# Reshaping a minibinder against a bacterial DUF4143 domain-containing protein

The starting design was a 93-residue minibinder that lay edge-on against its target, a bacterial DUF4143 domain-containing protein. Its first strand paired with a target strand, while its second laid side chains across neighbouring strand and helix surfaces.

Target sequence: MDYASAEIDLILEFHGNEKWAIEIKHSSSPKISKGFYIASADIKPHQMFVVYSGSDQFSMGNDIKAISLMGLMHKIIEMDKD

Starting binder: SLKAIIIVKPDLSFEIPLPGGPPTLKVNILSAERDKDGNVVRVEMKLIVIDKNGKEHIEDVVVTDKNPRQLVEIDGHKFLVELEGKVLVIEIL

Folding the sequences together gives this model.
């Protein structure tokens, strides 16, 4: 399989075996790729995010959340408080 | 501790908070080379610590399959940068 077709860009691994799978887009209109979905099923992450250039956070279905980079950073900070 | 496991490609960029915020680490992947099996053989990157005042502290880092693990210190923050098969791993120490 061509590695360039993989649609996960980043996996964050926190203490306690918490994993987040993250796709990073440069678009204001995020879309979920089949590749991201397939790769995420193998990794079994606790959270799935698509980082995009818009400011809103919203559900894209299938437990995937669209989020800004700043919003993702705030979510990471919240993990440190728990 | 936090590990960033990165499926490297050119122009991939992201920013994550560092312990004791507000400082952050920005990661800019400049180039990535892979062998025929997809294993990463070379990555060029910029690691940027952005301090509480917005000042950028930049290190240019190259990791290769022959020198695949580096300890990098930027503005007092330590990172372990490592190639692991098909991915790049950055651990915030």
């Amino acid at each position: 399989m061509d590695y360039a077709s993989a649609e996960i860009d980043l996996i964050l691994e926190f203490h306690g075996n918490e994993k987040w799978a993250i796709e990073i887009k440069h678009s204001s209109s995020p879309k979920i790729s089949k590749g991201f979905y397939i790769a995420s099923a193998d990794i079994k992450p606790h959270q799935m995010f698509v980082v995009y250039s818009g400011s809103d956070q919203f559900s894209m279905g299938n437990d995937i959340k669209a989020i800004s980079l700043m919003g993702l950073m705030h979510k990471i900070i919240e993990m440190d408080k728990d | 501790s936090l590990k960033a496991i990165i499926i490297v490609k050119p122009d991939l960029s992201f920013e994550i908070p560092l312990p004791g915020g507000p400082p952050t680490l920005k990661v800019n992947i400049l180039s990535a080379e892979r062998d025929k099996d997809g294993n990463v053989v070379r990555v060029e990157m910029k690691l940027i610590v952005i301090d509480k005042n917005g000042k950028e502290h930049i290190e240019d880092v190259v990791v290769t399959d022959k020198n695949p693990r580096q300890l990098v210190e930027i503005d007092g923050h330590k990172f372990l940068v490592e190639l692991e098969g098909k991915v790049l791993v950055i651990e915030i120490l």

Binder Lys3, Ile5 and Ile7 made backbone hydrogen bonds with target Glu13, Ile11 and Asp9, respectively, and binder Lys9 formed a salt bridge with that same aspartate. Further along, binder Phe14 rested on target Leu10 and Ile24, while binder Ile16 and Pro17 met the helix carrying target Met73, Ile76 and Ile77.

All structures and effects on binding described here were computed, not measured. Each round made a replacement in the working design, the best binder up to that point, and was judged against it.

## Round 1: p.Ile5Phe

With p.Ile5Phe, predicted affinity fell. Binder Ile5 had packed against target Ile11. Phenylalanine kept that contact and the backbone hydrogen bond, and also reached target Met1, Tyr3 and Glu13, but binder Leu12 lost touch with target Asp9. The ring may have been too bulky for the paired strands.

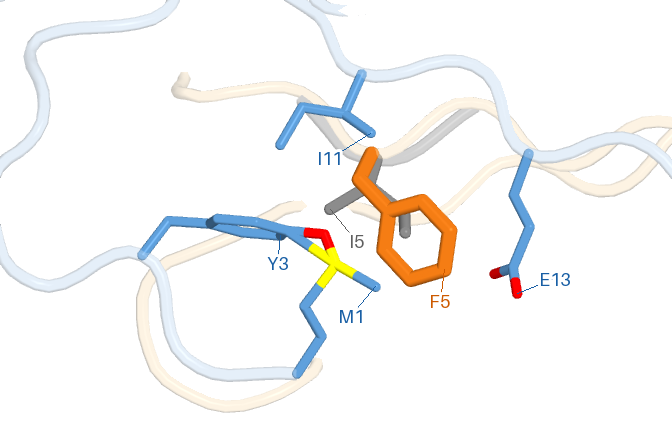
The p.Ile5Phe replacement beside target Met1, Tyr3, Ile11 and Glu13, with the old side chain gray, the new one orange and target residues blue. Each close-up shows one of several predicted models, with close polar atoms joined by dashes; a bond that most other predictions lack is treated as absent in the text.

## Round 2: p.Pro17Val

Predicted affinity fell with p.Pro17Val. Proline had nestled against target Met73, Ile76 and Ile77, whereas valine missed Ile76. Binder Gly20 gained a backbone hydrogen bond to target Asp80, but binder Ile7 left target Tyr3. Proline's compact, rigid ring probably fitted the helix better.

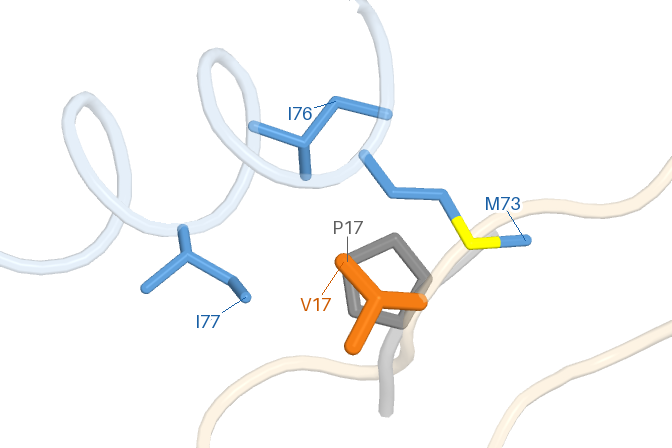
The p.Pro17Val replacement near target Met73, Ile76 and Ile77.

## Round 3: p.Phe14Tyr

The p.Phe14Tyr replacement brought a steep fall in predicted affinity. Phenylalanine had packed on target Leu10 and Ile24; with tyrosine, the complex could not be modelled reliably. The added hydroxyl may have found neither room nor a partner on this greasy patch.

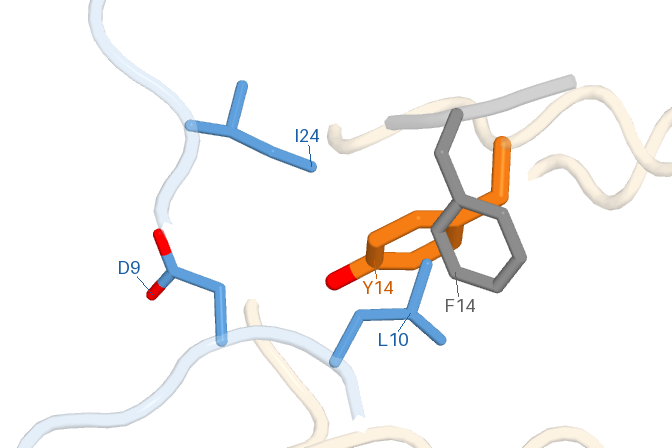
The p.Phe14Tyr replacement with target Asp9, Leu10 and Ile24.

## Round 4: p.Leu2Tyr

Under p.Leu2Tyr, predicted affinity dropped. Tyrosine retained leucine's contacts with target Leu12 and Phe14 and added Ile76, while binder Ile7 stopped packing on target Asp9. Accommodating a larger ring at one end of the strand may have disturbed the other.

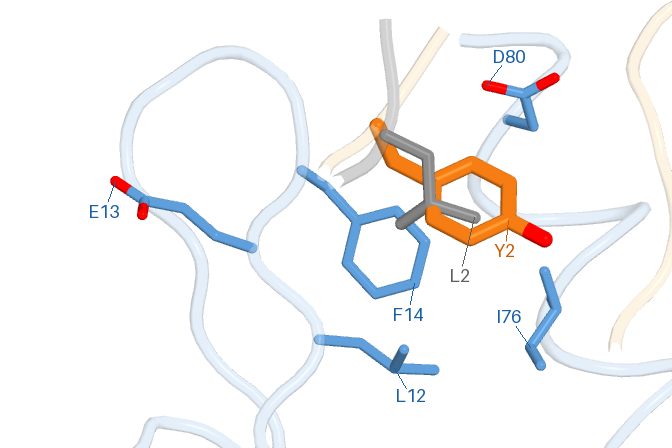
The p.Leu2Tyr replacement among target Leu12, Phe14 and Ile76.

## Round 5: p.Ile16Met

Predicted affinity declined with p.Ile16Met. Isoleucine had sat against target Ile76, but methionine only grazed target Leu12, Met73 and Ile76, and binder Leu2 lost its packing on target Leu12. A flexible, unbranched chain seemed to settle poorly here.

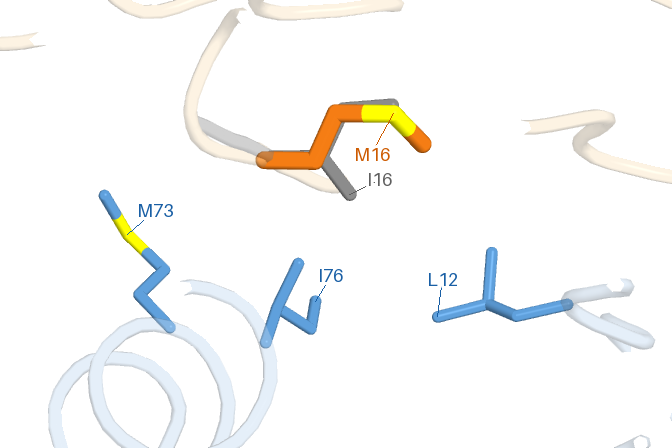
The p.Ile16Met replacement near target Leu12, Met73 and Ile76.

## Round 6: p.Phe14Glu

For p.Phe14Glu, predicted affinity fell. Glutamate made no lasting contact in place of the ring's packing on target Leu10 and Ile24. Binder Leu12, Glu15 and Ile16 also came away from target Asp9, Met73 and Ile76, respectively. Together with the tyrosine result, this suggested a site intolerant of polar groups.

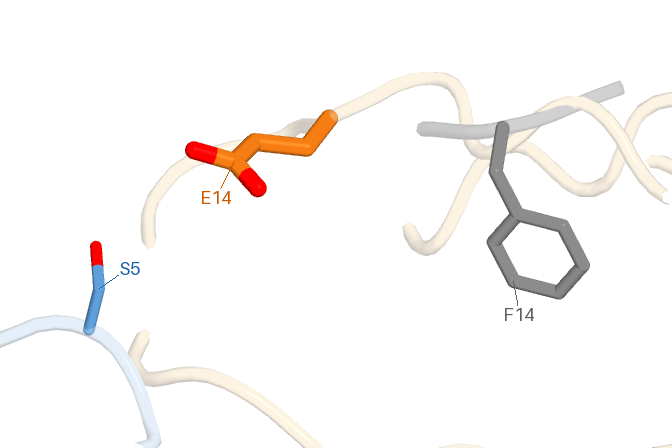
The p.Phe14Glu replacement with target Ser5, the old binder laid onto the new pose.

## Round 7: p.Lys86Asn

After p.Lys86Asn, predicted affinity was lower. Lysine had leaned on target Tyr3, as its long carbon chain allows. The shorter asparagine held no steady contact, probably for lack of reach, and binder Ile7 no longer packed on target Asp9.

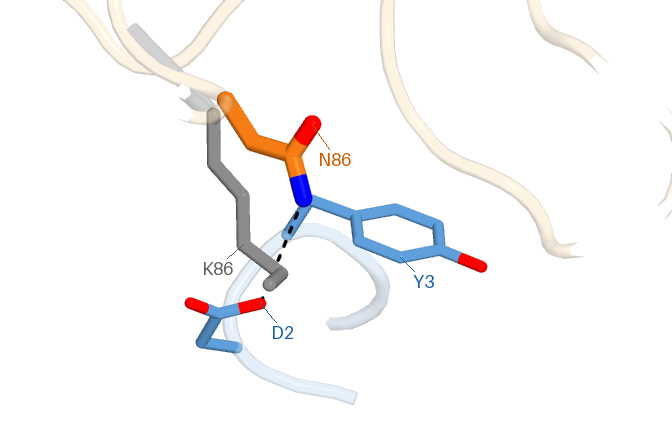
The p.Lys86Asn replacement near target Asp2 and Tyr3.

## Round 8: p.Asp11Glu

Predicted affinity held level with p.Asp11Glu, and the replacement was not kept. Aspartate had only brushed target His26, and the longer glutamate found no regular partner, so there was apparently little to lose.

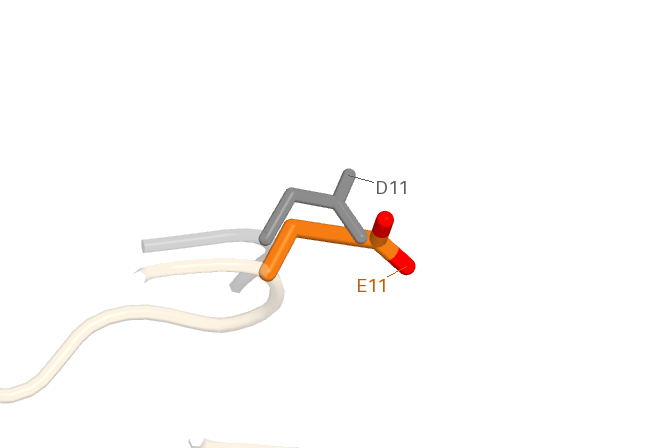
The p.Asp11Glu replacement, with no target residue near enough to draw.

## Round 9: p.Ala4Met

With p.Ala4Met, predicted affinity stayed about the same, so alanine remained. It had skimmed target Leu10, Ile11 and Leu12, whereas methionine packed against both leucines. The contacts did not explain why this extra nonpolar packing brought no gain.

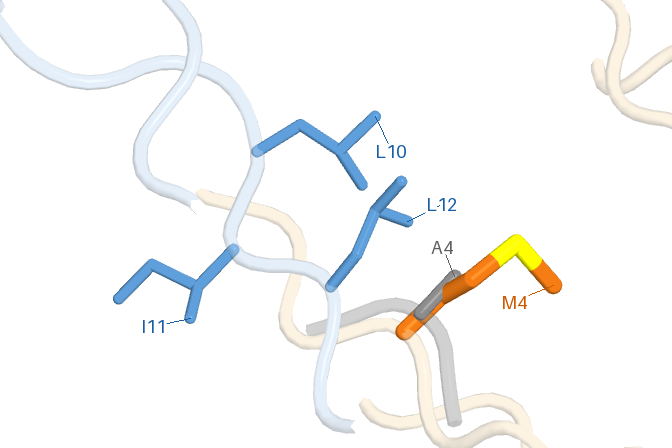
The p.Ala4Met replacement beside target Leu10, Ile11 and Leu12.

## Round 10: p.Lys3Phe

A fall in predicted affinity followed p.Lys3Phe. Both residues made the same backbone hydrogen bond with target Glu13, so the contacts offered no explanation. Losing a positive charge near that glutamate was one possible cause.

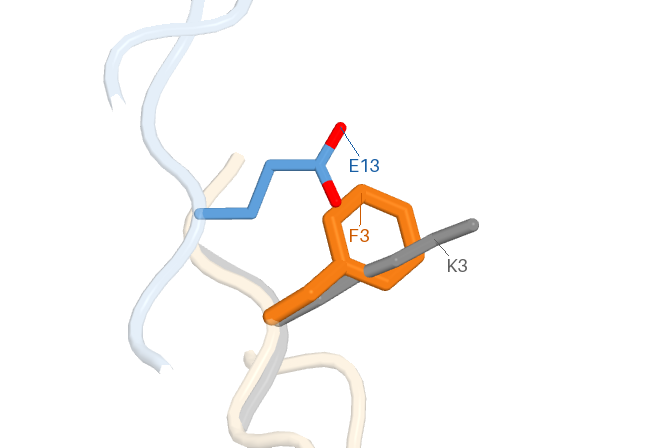
The p.Lys3Phe replacement opposite target Glu13.

## Round 11: p.Pro17Phe

Predicted affinity fell sharply with p.Pro17Phe. Proline's fit against target Met73, Ile76 and Ile77 gave way to a complex with no dependable placement. Since the much smaller valine had also done worse, proline's shape and backbone restraint probably mattered, with bulk an added penalty.

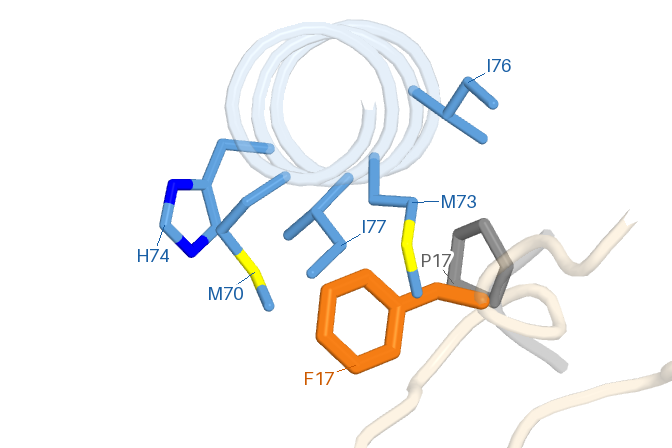
The p.Pro17Phe replacement by target Met70, Met73, His74, Ile76 and Ile77.

## Round 12: p.Ile5Trp

With p.Ile5Trp, predicted affinity plunged. Isoleucine had both packed on and hydrogen-bonded to target Ile11, but the tryptophan variant could not be positioned with confidence. Following phenylalanine, this suggested that larger rings fitted progressively worse where isoleucine, a natural strand former, sat comfortably.

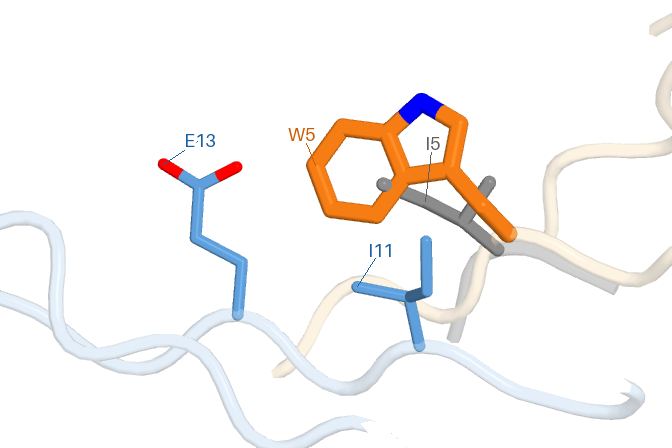
The p.Ile5Trp replacement next to target Ile11 and Glu13.

## Round 13: p.Ile6Leu

Predicted affinity went down with p.Ile6Leu. Either side chain made only glancing contact with target Asp9 and Leu10. However, binder Ile7 lost its packing on target Tyr3 and Asp9, and binder Leu12 also left Asp9. Isoleucine's branching close to the backbone may have held these neighbours in place.

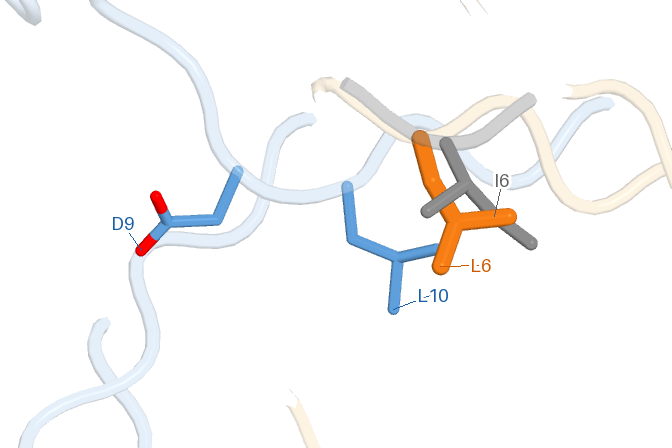
The p.Ile6Leu replacement beside target Asp9 and Leu10.

## Round 14: p.Ile16Leu

Predicted affinity rose with p.Ile16Leu, which entered the working design. Where isoleucine had packed on target Ile76 in the helix, leucine packed on target Leu12 in the strand. Moving the branch one carbon outward may have given a snug fit that unbranched methionine had not achieved.

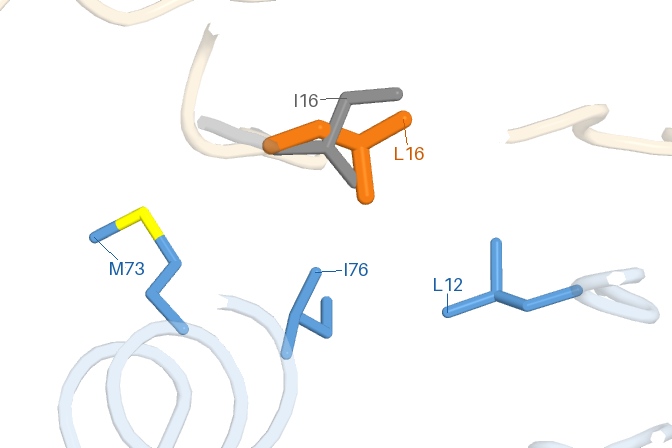
The p.Ile16Leu replacement among target Leu12, Met73 and Ile76.

## Round 15: p.Ile7Tyr

With p.Ile7Tyr, predicted affinity rose, and tyrosine was carried forward alongside binder Leu16. The backbone hydrogen bond to target Asp9 survived, while packing shifted from target Tyr3, Ile8 and Asp9 to Ala4, Ser5 and Ala6. Binder Val87 also gained contact with target Ala4. This loop position apparently had room for a longer side chain with a polar tip.

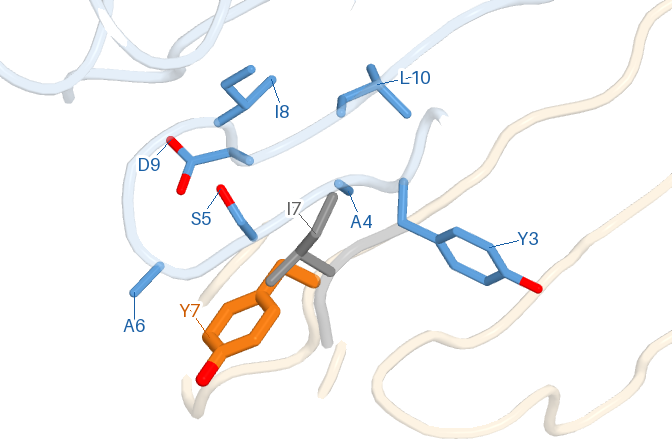
The p.Ile7Tyr replacement with target Tyr3, Ala4, Ser5, Ala6, Ile8 and Asp9.

## Round 16: p.Leu16Lys

The p.Leu16Lys replacement sent predicted affinity far lower. Leucine had packed on target Leu12, whereas lysine left the binding arrangement uncertain. Placing a charged, flexible chain among nonpolar residues was the likely cost.

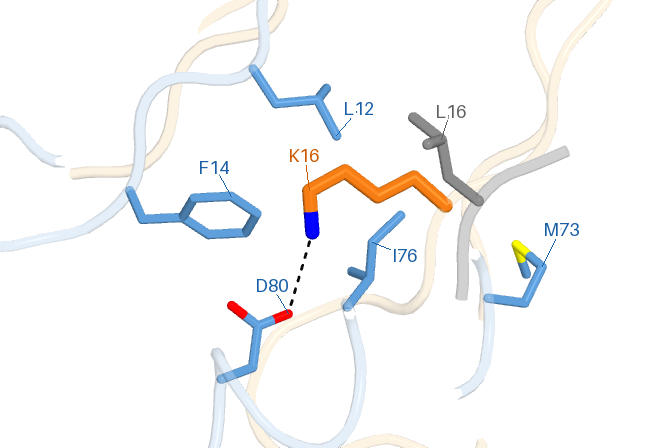
The p.Leu16Lys replacement near target Leu12, Phe14, Met73, Ile76 and Asp80.

## Round 17: p.Asp11Thr

Predicted affinity was essentially unchanged by p.Asp11Thr, so aspartate stayed. Its faint touch on target His26 disappeared, and threonine made no persistent contact. Neither lengthening this side chain earlier nor removing its charge now seemed to matter.

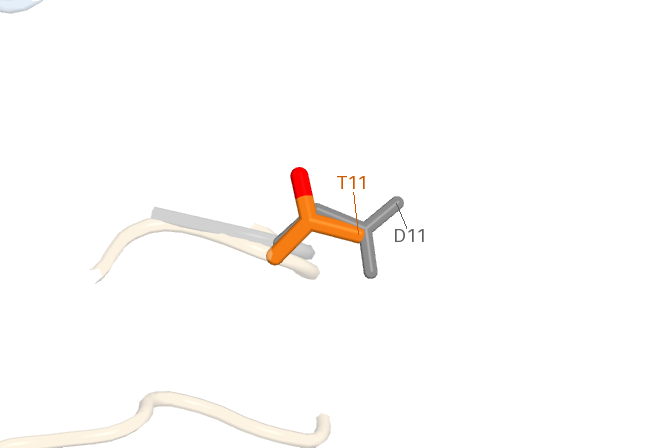
The p.Asp11Thr replacement, with no target residue close enough to show.

## Round 18: p.Tyr7Arg

Predicted affinity rose with p.Tyr7Arg, and arginine was kept. It gave up tyrosine's packing on target Ala4 and Ser5, retained Ala6, and packed on Ile8 and Asp9. It also added a salt bridge to Asp9 on top of the backbone hydrogen bond, a plausible source of the gain.

Elsewhere, binder Ile5 and Glu84 gained contact with target Met1, and binder Lys86 with target Ala6, while binder Val87 left target Tyr3 and Ala4. These shifts may also have contributed.

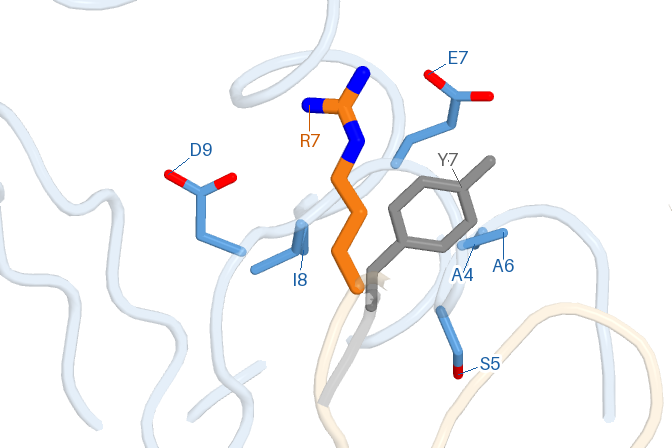
The p.Tyr7Arg replacement with target Ala4, Ser5, Ala6, Glu7, Ile8 and Asp9.

## The final design

The best design overall carried p.Ile7Arg + p.Ile16Leu relative to the start. Its predicted affinity was far higher, and its interface was modelled with confidence.

Final binder: SLKAIIRVKPDLSFELPLPGGPPTLKVNILSAERDKDGNVVRVEMKLIVIDKNGKEHIEDVVVTDKNPRQLVEIDGHKFLVELEGKVLVIEIL

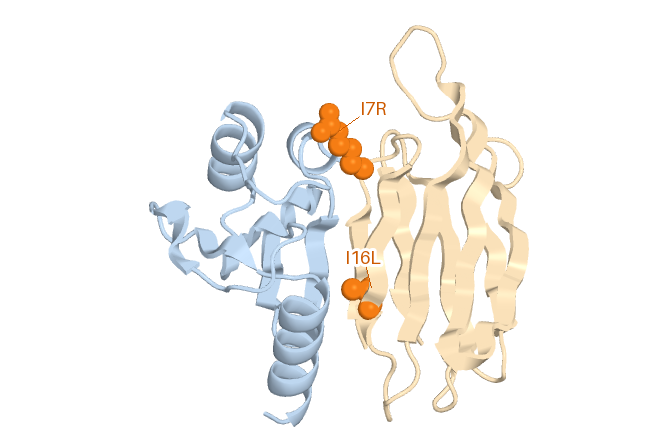
The whole final complex, with the target pale blue, the binder pale orange and the side chains that differ from the start as orange spheres.

## What this target wants from a binder

The predictions favored a binder strand paired through its backbone with target Asp9, Ile11 and Glu13. Along that strand, they preferred leucine at binder position 2, lysine at 3 and isoleucine at 5 and 6. In the following loop, a long, positive arginine did best at position 7, joining binder Lys9 in salt bridges to target Asp9.

On the second strand, they favored closely fitting nonpolar side chains: binder Phe14 on target Leu10 and Ile24, binder Leu16 on target Leu12, and binder Pro17 on target Met73, Ile76 and Ile77. At the periphery, lysine's reach was preferred to asparagine at binder position 86, while positions 4 and 11 tolerated the replacements tried.

The changes to avoid, by these predictions, were aromatic rings at binder positions 2, 3, 5 and 17, polar or charged groups at 14, and long flexible chains at 16. Touching more of the target did not by itself raise predicted affinity; matching shape and charge appeared to count for more.